# Side-chain substitutions in a minibinder for an Arthrobacter STAS/SEC14 protein

The target was a STAS/SEC14 domain-containing protein from Arthrobacter.

Target sequence: MDGQPQVTDVEAFTAGMRGSILWVKWSSSATVSEDMAVALIERADQICPNLCPPMLVELNGMVSLARGALHYFATGLNIAALALVGPSAVDRTLSQYFRQVHEPPFPTRHFEDHDEARAWLTNHPHSA

Starting minibinder: MSDEEFARLNREINEVVAEARASWRAGEEPDPGWIDAFVRLVDQLPDGATIPFKDGQRPSFRN

Structure prediction before any mutation:
């Protein structure tokens, strides 16, 4: 067993622009660590280095989350608004915990459906 | 924190979420203190621990 290759096929998330929205999807049933939060923030800066885009995040059945990861998101993301998408009470609870505890400087809302989230991000001024 | 205390805390966290779910399914908002209860429970987790959102996570966490 010489020189194990890096495990580069498994990404924690995908990220890219879809129109004017920075669209992020976590891998299925993710456990989100602080390192993964830093990676997402760095990826967002690489995609949009001089923009402050609205961001849509598909939570995709997230199973656990480091509290420090939320701090990194609240302080490190340079975005106009955040839509968190997921169908469950867990997804909605995460959004409320994030807003209350970490007080991000951008509007944050939860949606069950990404079409609603996209409409919110594109059709209305973002004011909290 | 013992494994048993951690398991109990995880269960209580998920129970708070389940109560909020029941309210939202009924078209209602949970009682206003529900999020404060959730925050208080999460604050009891050890430093470095993650917030567990799923039933059936095995107790073999990083400890």
């Amino acid at each position: 067993m010489d020189g194990q290759p890096q495990v580069t096929d498994v990404e924690a998330f995908t990220a890219g622009m879809r129109g004017s929205i920075l669209w992020v999807k976590w891998s299925s049933s993710a456990t989100v660590s602080e390192d993964m939060a830093v990676a997402l923030i760095e990826r967002a800066d690489q995609i949009c280095p001089n923009l402050c885009p609205p961001m849509l995040v598909e939570l995709n059945g997230m199973v656990s989350l480091a509290r420090g990861a939320l701090h990194y998101f609240a302080t490190g993301l340079n975005i106009a608004a955040l839509a968190l998408v997921g169908p469950s009470a867990v997804d909605r609870t995460l959004s409320q915990y994030f807003r209350q505890v970490h007080e991000p400087p951008f509007p944050t809302r939860h949606f069950e459906d990404h079409d609603e989230a996209r409409a919110w991000l594109t059709n209305h001024p973002h004011s909290a | 924190m013992s494994d048993e205390e951690f398991a109990r805390l995880n269960r209580e966290i998920n129970e708070v979420v389940a109560e909020a779910r029941a309210s939202w399914r009924a078209g209602e908002e949970p009682d206003p203190g529900w999020i404060d209860a959730f925050v208080r429970l999460v604050d009891q987790l050890p430093d470095g621990a993650t917030i567990p959102f799923k039933d059936g996570q095995r107790p073999s966490f990083r400890n």

All structures and binding effects described here were computed, and none was measured.

## 1. V39L + Q57I

Binder Val39, in the second helix, rested against target Tyr97 and Val101, while binder Gln57, in the second strand, only grazed target Val63. Predicted affinity was much lower for the double mutant, and the starting sequence remained the working design. No reliable bound structure emerged. The longer leucine may have crowded the helix contact, but its effect could not be separated from that of the isoleucine.

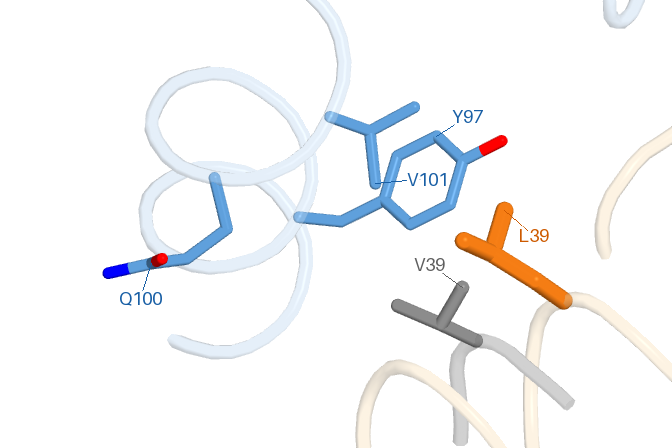
V39L near target Tyr97, Gln100 and Val101, with the old side chain in gray, the new one in orange and target residues in blue. Dashes in these pictures mark polar contacts in a single prediction; the description keeps to bonds found in a majority of the models.

## 2. F38Y

Phe38, also in the binder's second helix, lay against Thr93 and Tyr97 on a target helix. Adding a hydroxyl to its ring greatly reduced predicted binding, and phenylalanine was kept. The mutant could not be placed on the target with confidence. A plausible reading is that the site was closely fitted to phenylalanine, with no room or hydrogen-bond partner for the hydroxyl.

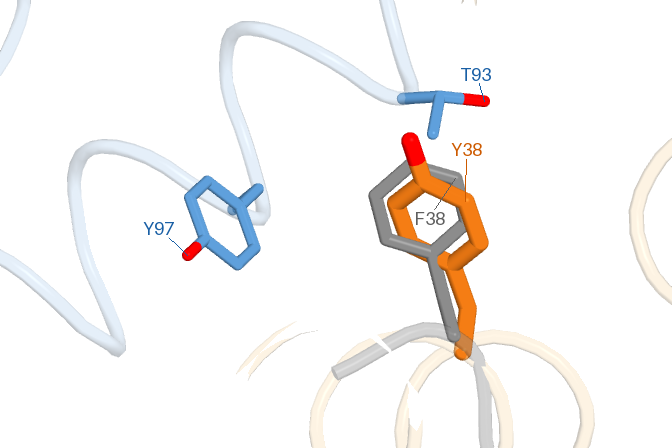
F38Y beside target Thr93 and Tyr97.

## 3. F38L

The same binder ring, with its contacts to target Thr93 and Tyr97, was next exchanged for leucine. By the model, this mutant was far less likely to bind, and it was set aside. Its position on the target was uncertain. Leucine is nonpolar but smaller and branched, so the site probably depended on the shape of phenylalanine as well as its hydrophobicity.

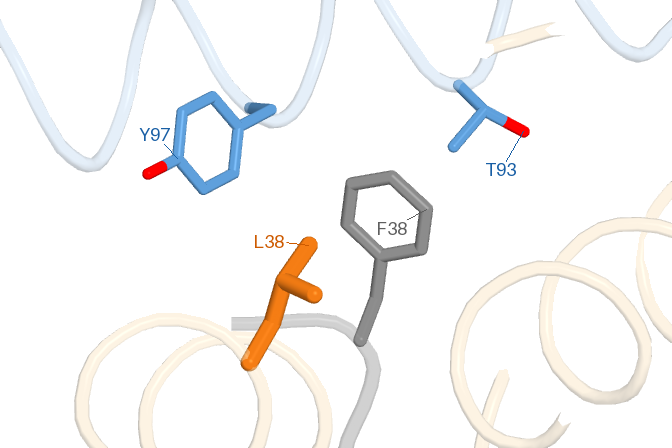
F38L with target Thr93 and Tyr97.

## 4. F38G + Q57Y

Glycine replaced binder Phe38 opposite target Thr93 and Tyr97, and tyrosine replaced binder Gln57, which had skimmed target Val63. The pair was expected to hurt severely and was not adopted. The complex was again poorly defined. Glycine removes the side chain and tends to destabilize helices, so a loss would fit the other position 38 mutants, although the tyrosine's share was unknown.

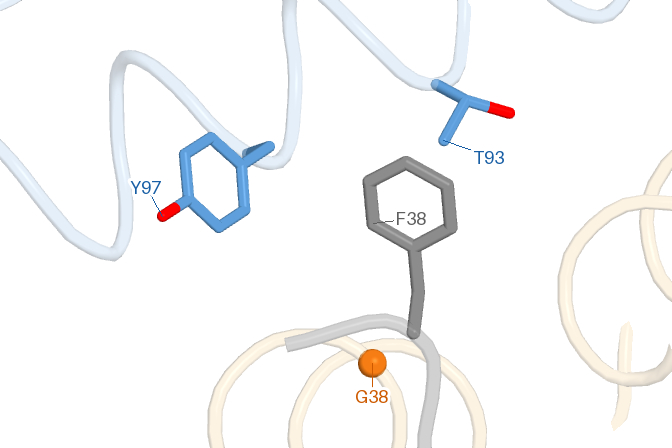
F38G opposite target Thr93 and Tyr97.

## 5. D43G

Asp43, in the binder's second helix, made only marginal contact with target Arg67. With glycine there, predicted affinity fell steeply, so aspartate stayed. No dependable binding geometry was found. So light a contact did not explain the size of the loss; removing a negative charge near the arginine or loosening the helix may have contributed.

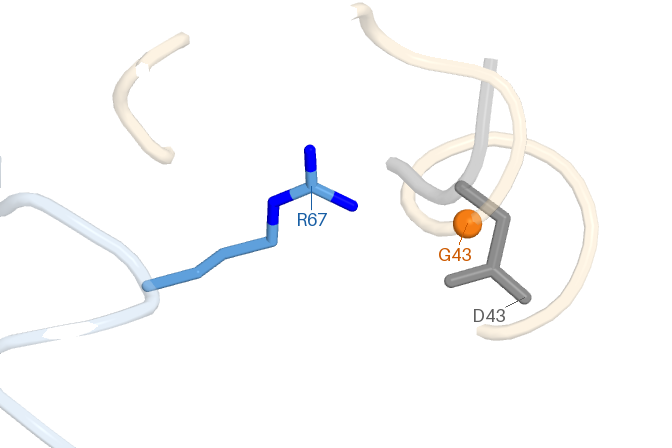
D43G near target Arg67.

## 6. P46I

Binder Pro46, in the loop after the second helix, formed a hydrogen bond to target Arg67 through its backbone. Isoleucine made the binder much less likely to bind, by the model, and was not retained. The mutant's placement was unresolved. Proline restricts backbone rotation and may have held the loop in a shape that presented its carbonyl to the arginine.

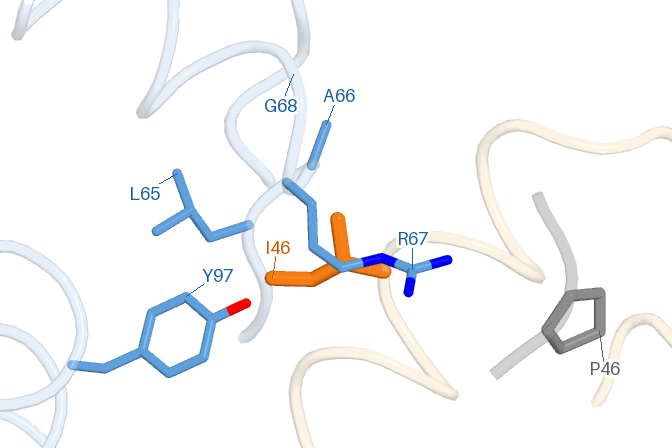
P46I superposed on the working design's bound position, with target Leu65, Ala66, Arg67, Gly68 and Tyr97.

## 7. R21Q + W34R

Arg21, in the binder's first helix, touched target Ala89, and Trp34, in its second, covered target Thr93 and Gln96. Predicted binding was sharply reduced when both were replaced, leaving the working design as it was. The model gave no trustworthy complex. Trading a broad aromatic face for a flexible, charged chain could have disrupted packing, but neither substitution was examined alone.

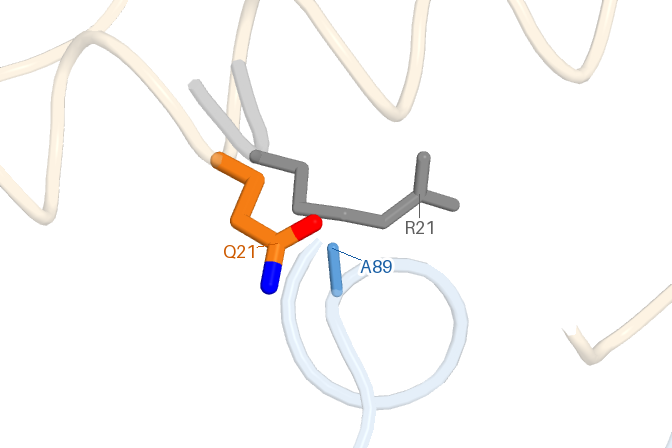
R21Q beside target Ala89.

## 8. P59F + R62Y

Pro59 and Arg62 both belonged to the binder's second strand, and neither had a steady contact with the target. Predicted affinity was much higher with aromatic residues at these positions, and this mutant became the working design.

The binder shifted on the target. Its Phe59 settled against target Met62, Val63, Ser64, Leu65 and Leu94, a patch partly occupied by binder Phe53 in the starting complex. Its Tyr62 lay over target Thr31, Leu65 and Ala66 and made backbone-to-backbone hydrogen bonds with Leu65 and Arg67. Elsewhere, binder Asp43 gained a salt bridge to target Arg67, and binder Gln57 gained a hydrogen bond to target Ser88 and contact with Val90. Binder Val17 and Val39 lost touch with target Val90 and Val101, respectively, and binder Val42 lost its backbone bond to Arg67.

The second strand now paired with the target's strand, where the first had done so before. Aromatic residues suit strands and bury nonpolar surface, whereas proline lacks the amide hydrogen used in pairing. Both effects probably helped, though the gain belonged to the two substitutions together.

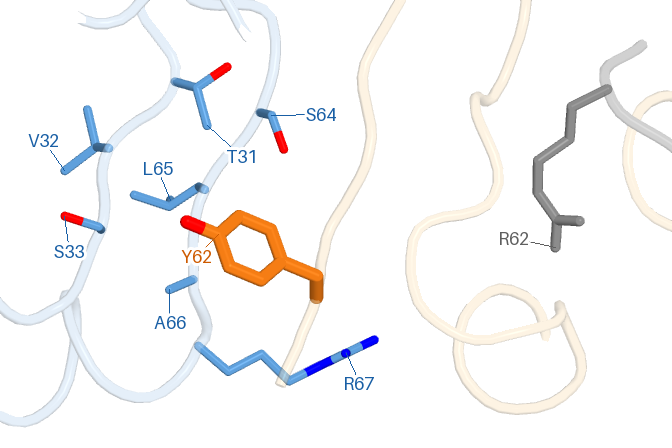
R62Y with target Thr31 and Ser64 through Arg67, the earlier binder superposed on the mutant's bound position.

## 9. E29R

Binder Glu29, in the loop between the helices, had begun with a salt bridge to target Arg92 but by now scarcely reached it. Reversing its charge improved predicted binding, and the substitution joined the working design. Arg29 had no steady partner on the target, although binder Val39 regained its contact with target Val101. The contacts offered no clear cause, and the benefit may have been indirect.

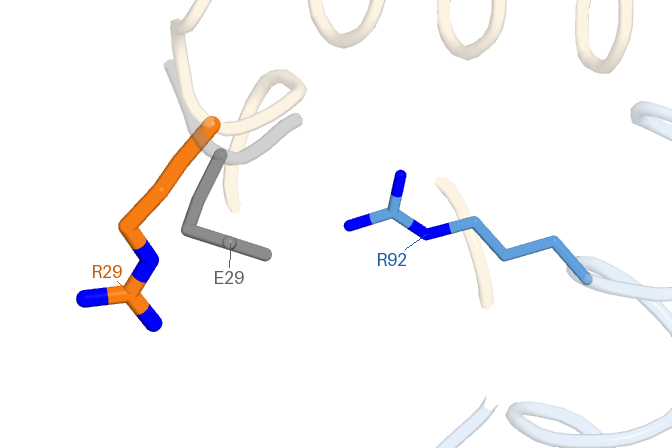
E29R near target Arg92.

## 10. F61Q

Phe61, in the binder's second strand, sat against target Arg67, Leu94 and Tyr97. Glutamine was expected to hurt greatly and was not carried forward. No convincing bound arrangement was obtained. The ring had bridged the target's two helical segments, and a smaller, polar side chain probably could not fill that largely nonpolar space.

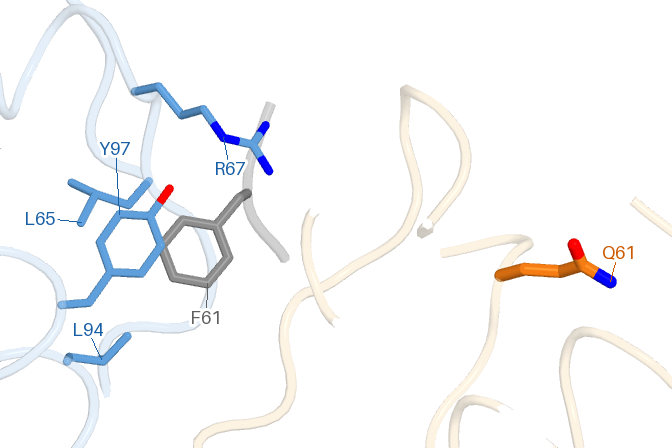
F61Q superposed on the working design's bound position, with target Leu65, Arg67, Leu94 and Tyr97.

## 11. N63K

Asn63, the binder's last residue, brushed target Arg67. The lysine mutant had lower predicted affinity, so asparagine was retained. Lys63 made a backbone-to-backbone hydrogen bond with target Gly68 but brought its positive charge close to Arg67. Amid several small rearrangements, binder Ser60 lost its backbone bond to target Ser64, Asp36 its bond to target Gln100, and Val39 its contact with target Val101. A larger terminal residue may have unsettled the neighboring strand, with charge repulsion as a possible added cost.

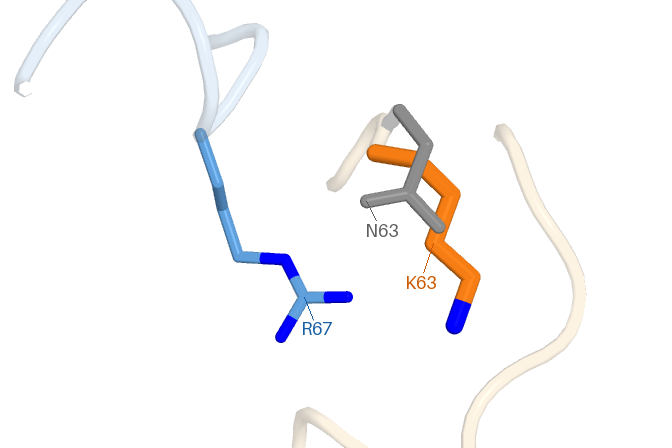
N63K beside target Arg67.

## 12. F38W

Binder Phe38, still against target Thr93 and Tyr97, was enlarged to tryptophan. Predicted binding dropped substantially, and the working design kept phenylalanine. Trp38 touched the same target residues, and the binder's second strand picked up some packing. However, binder Asp36 and Val39 parted from target Gln100 and Val101, and binder Ser60 lost its backbone bond to Ser64. The bigger ring may have nudged the helix outward. Together with the tyrosine and leucine results, this suggested a narrow tolerance for size and shape.

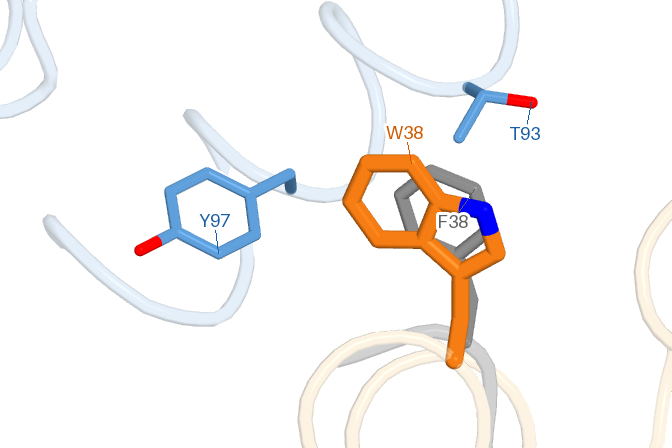
F38W with target Thr93 and Tyr97.

## 13. F59A

Binder Phe59 was nestled among target Met62, Val63, Ser64, Leu65 and Leu94. Trimmed to alanine, it left the binder far less likely to bind, by the model, and the ring was kept. The mutant had no well-defined position on the target. Alanine can pair in a strand as proline cannot, so the result implied that freeing the backbone was insufficient and the ring's packing mattered.

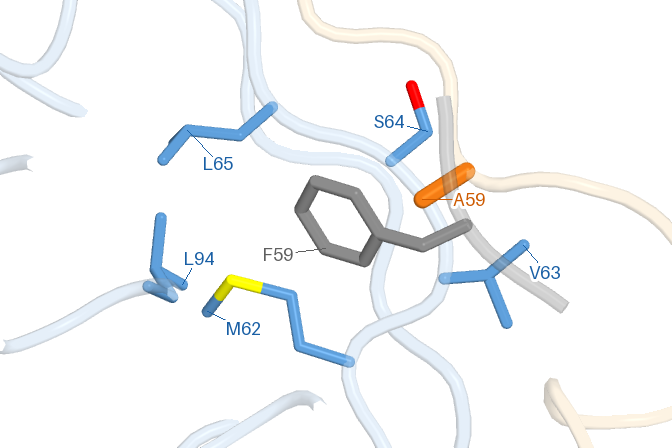
F59A among target Met62, Val63, Ser64, Leu65 and Leu94.

## 14. Y62L

Binder Tyr62 covered target Thr31, Leu65 and Ala66 while its backbone paired with Leu65 and Arg67. Predicted affinity was much lower with leucine, which was not adopted. Leu62 preserved the backbone bonds and the packing on Leu65 and Ala66 but no longer reached Thr31. Binder Asp36 also lost its bond to target Gln100. The reach and flat face of an aromatic ring appeared to add something that strand pairing alone could not.

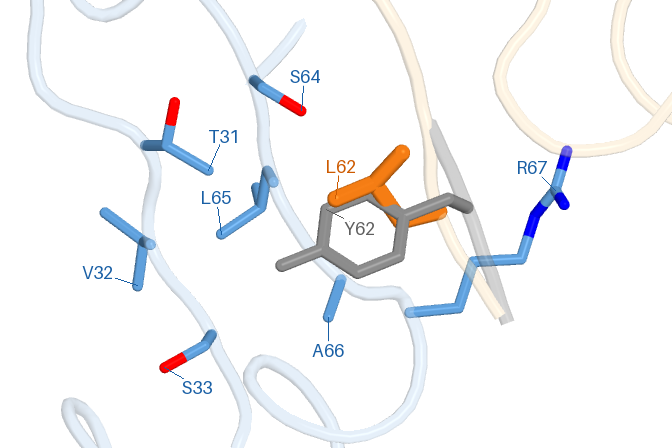
Y62L with target Thr31, Val32, Ser33 and Ser64 through Arg67.

## 15. D55N

Asp55, in the loop between the binder's strands, lay at the fringe of target Ser88 and Val90. Its replacement by asparagine was expected to help, and the mutant became the working design. Asn55 touched those residues just as lightly, so the contacts did not account for the gain. A neutral amide may have been easier than a charged carboxylate to shield partly from water.

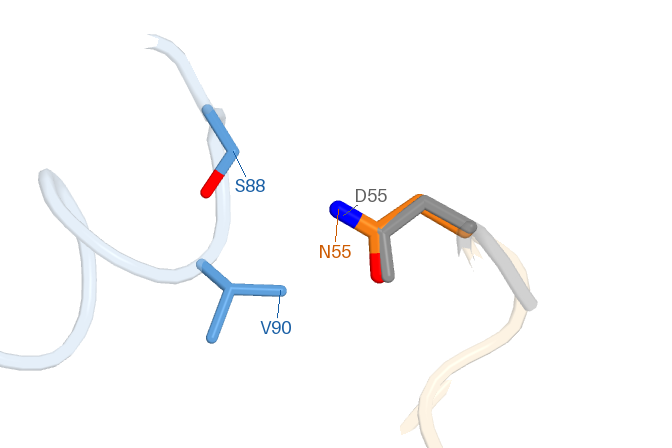
D55N near target Ser88 and Val90.

## 16. W34V + N55Q

Valine replaced binder Trp34, which rested on target Thr93 and Gln96, and glutamine replaced binder Asn55 at the edge of target Ser88 and Val90. Predicted binding was greatly reduced, and neither substitution was kept. The complex could not be modelled reliably. Loss of the large ring was a reasonable suspect, as in mutant 7, but each time a second substitution prevented firm attribution.

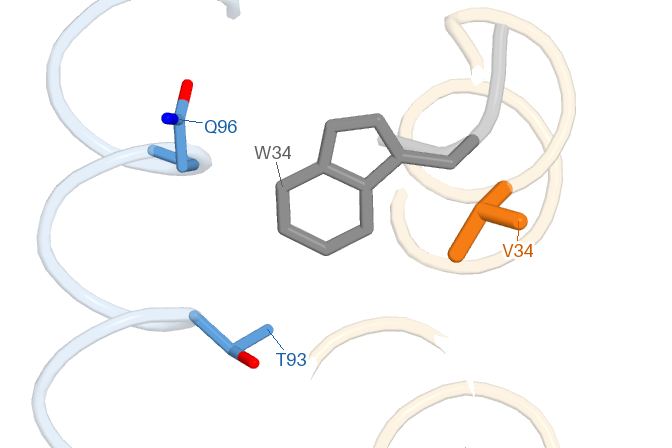
W34V beside target Thr93 and Gln96.

## 17. Y62F

In the working design, binder Tyr62 touched target Thr31, Ser64, Leu65 and Ala66 and paired through its backbone with Leu65 and Arg67. Removing its hydroxyl left predicted binding essentially unchanged, and tyrosine stayed. Phe62 reproduced all those contacts. Set beside the leucine mutant, this suggested that the ring did the work and the hydroxyl was dispensable.

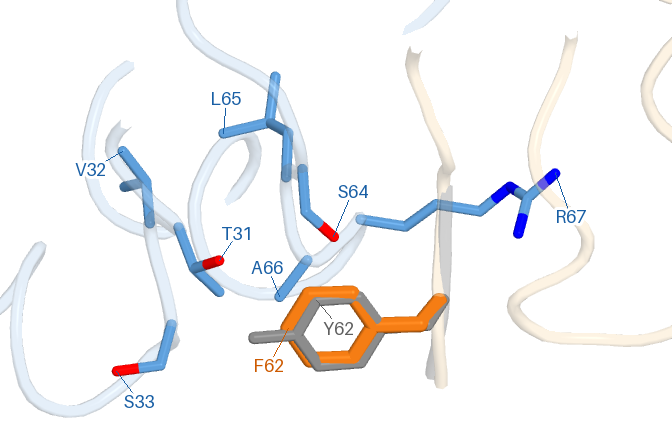
Y62F with target Thr31, Val32, Ser33 and Ser64 through Arg67.

## 18. N63L

The binder's terminal Asn63, only lightly in contact with target Arg67, was changed to leucine. By the model, the mutant was less likely to bind, and it was set aside. Leu63 made equally little contact. Binder Val42 recovered a backbone bond to Arg67, but binder Ser60 lost its hydrogen bonds to target Ser64. Because lysine had also disturbed that link, a disrupted strand edge fitted both mutants better than charge repulsion alone.

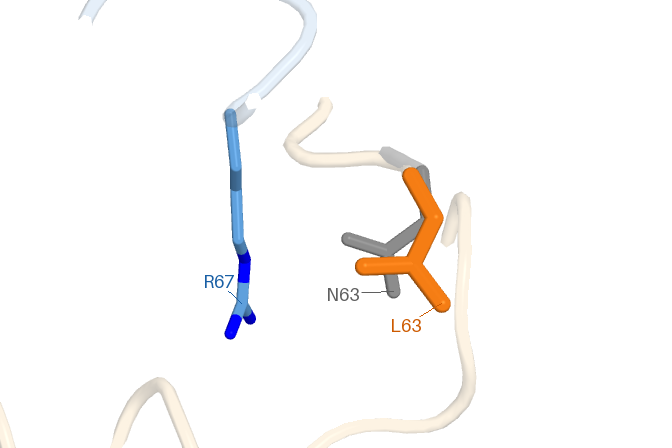
N63L beside target Arg67.

## 19. V17M + Q57L

Val17, in the binder's first helix, touched target Ala89, and binder Gln57 hydrogen-bonded to target Ser88 while leaning on Val90. The double mutant's predicted affinity was much lower, and the working design stood. Met17 extended its contacts from Ala89 to Val90 and Thr93, while Leu57 kept Val90 but could not bond to Ser88. The missing hydrogen bond or crowding by methionine could have been responsible; added nonpolar contact did not compensate in the prediction.

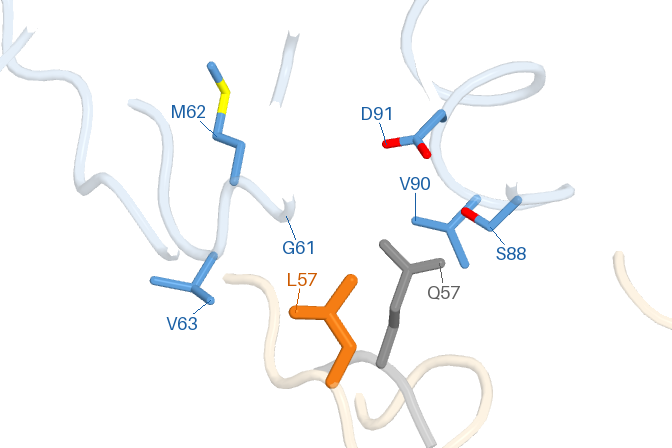
Q57L with target Gly61, Met62, Val63, Ser88, Val90 and Asp91.

## The resulting design

The best design carried E29R + D55N + P59F + R62Y. Its predicted affinity was much higher than that of the starting binder, and its interface was modelled with confidence.

Final sequence: MSDEEFARLNREINEVVAEARASWRAGERPDPGWIDAFVRLVDQLPDGATIPFKNGQRFSFYN

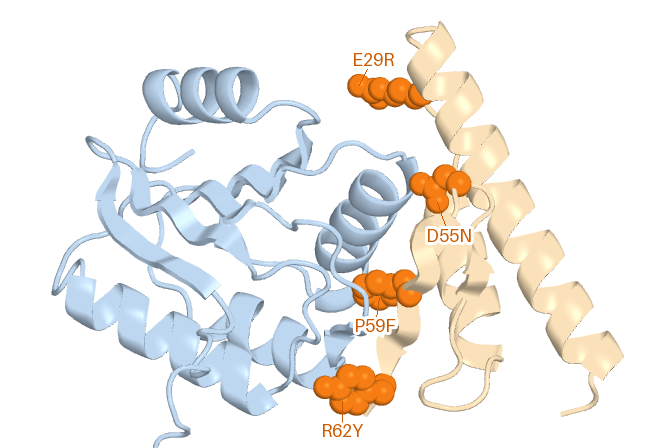
The whole final complex, with the target in pale blue, the binder in pale orange and side chains that differ from the start as orange spheres.

## What the predictions favored

The predictions favored a binder strand paired with the target backbone from Val63 to Arg67, through binder Ser60 and Tyr62, and anchored by aromatic side chains. Phe59 filled the patch around target Leu65 and Leu94, Phe61 lay among Arg67, Leu94 and Tyr97, and either tyrosine or phenylalanine at position 62 reached Thr31. Smaller side chains at these positions were strongly disfavored.

Against the target helix, the model preferred phenylalanine at binder position 38, facing Thr93 and Tyr97, over larger, smaller and more polar alternatives. Binder Trp34 and Val39 flanked that contact and Gln57 bonded to target Ser88, although the evidence for keeping these residues came only from double mutants. Aspartate at binder position 43, which came to form a salt bridge with target Arg67, and proline at 46 had each been preferred to the one alternative tried in the starting design.

At the margins, the predictions favored arginine at binder position 29 and asparagine at 55, for reasons the contacts left open, and asparagine over lysine or leucine at 63. They argued against shrinking the aromatic anchors, enlarging Phe38, or accepting extra contacts at the expense of the hydrogen bonds along the paired strand.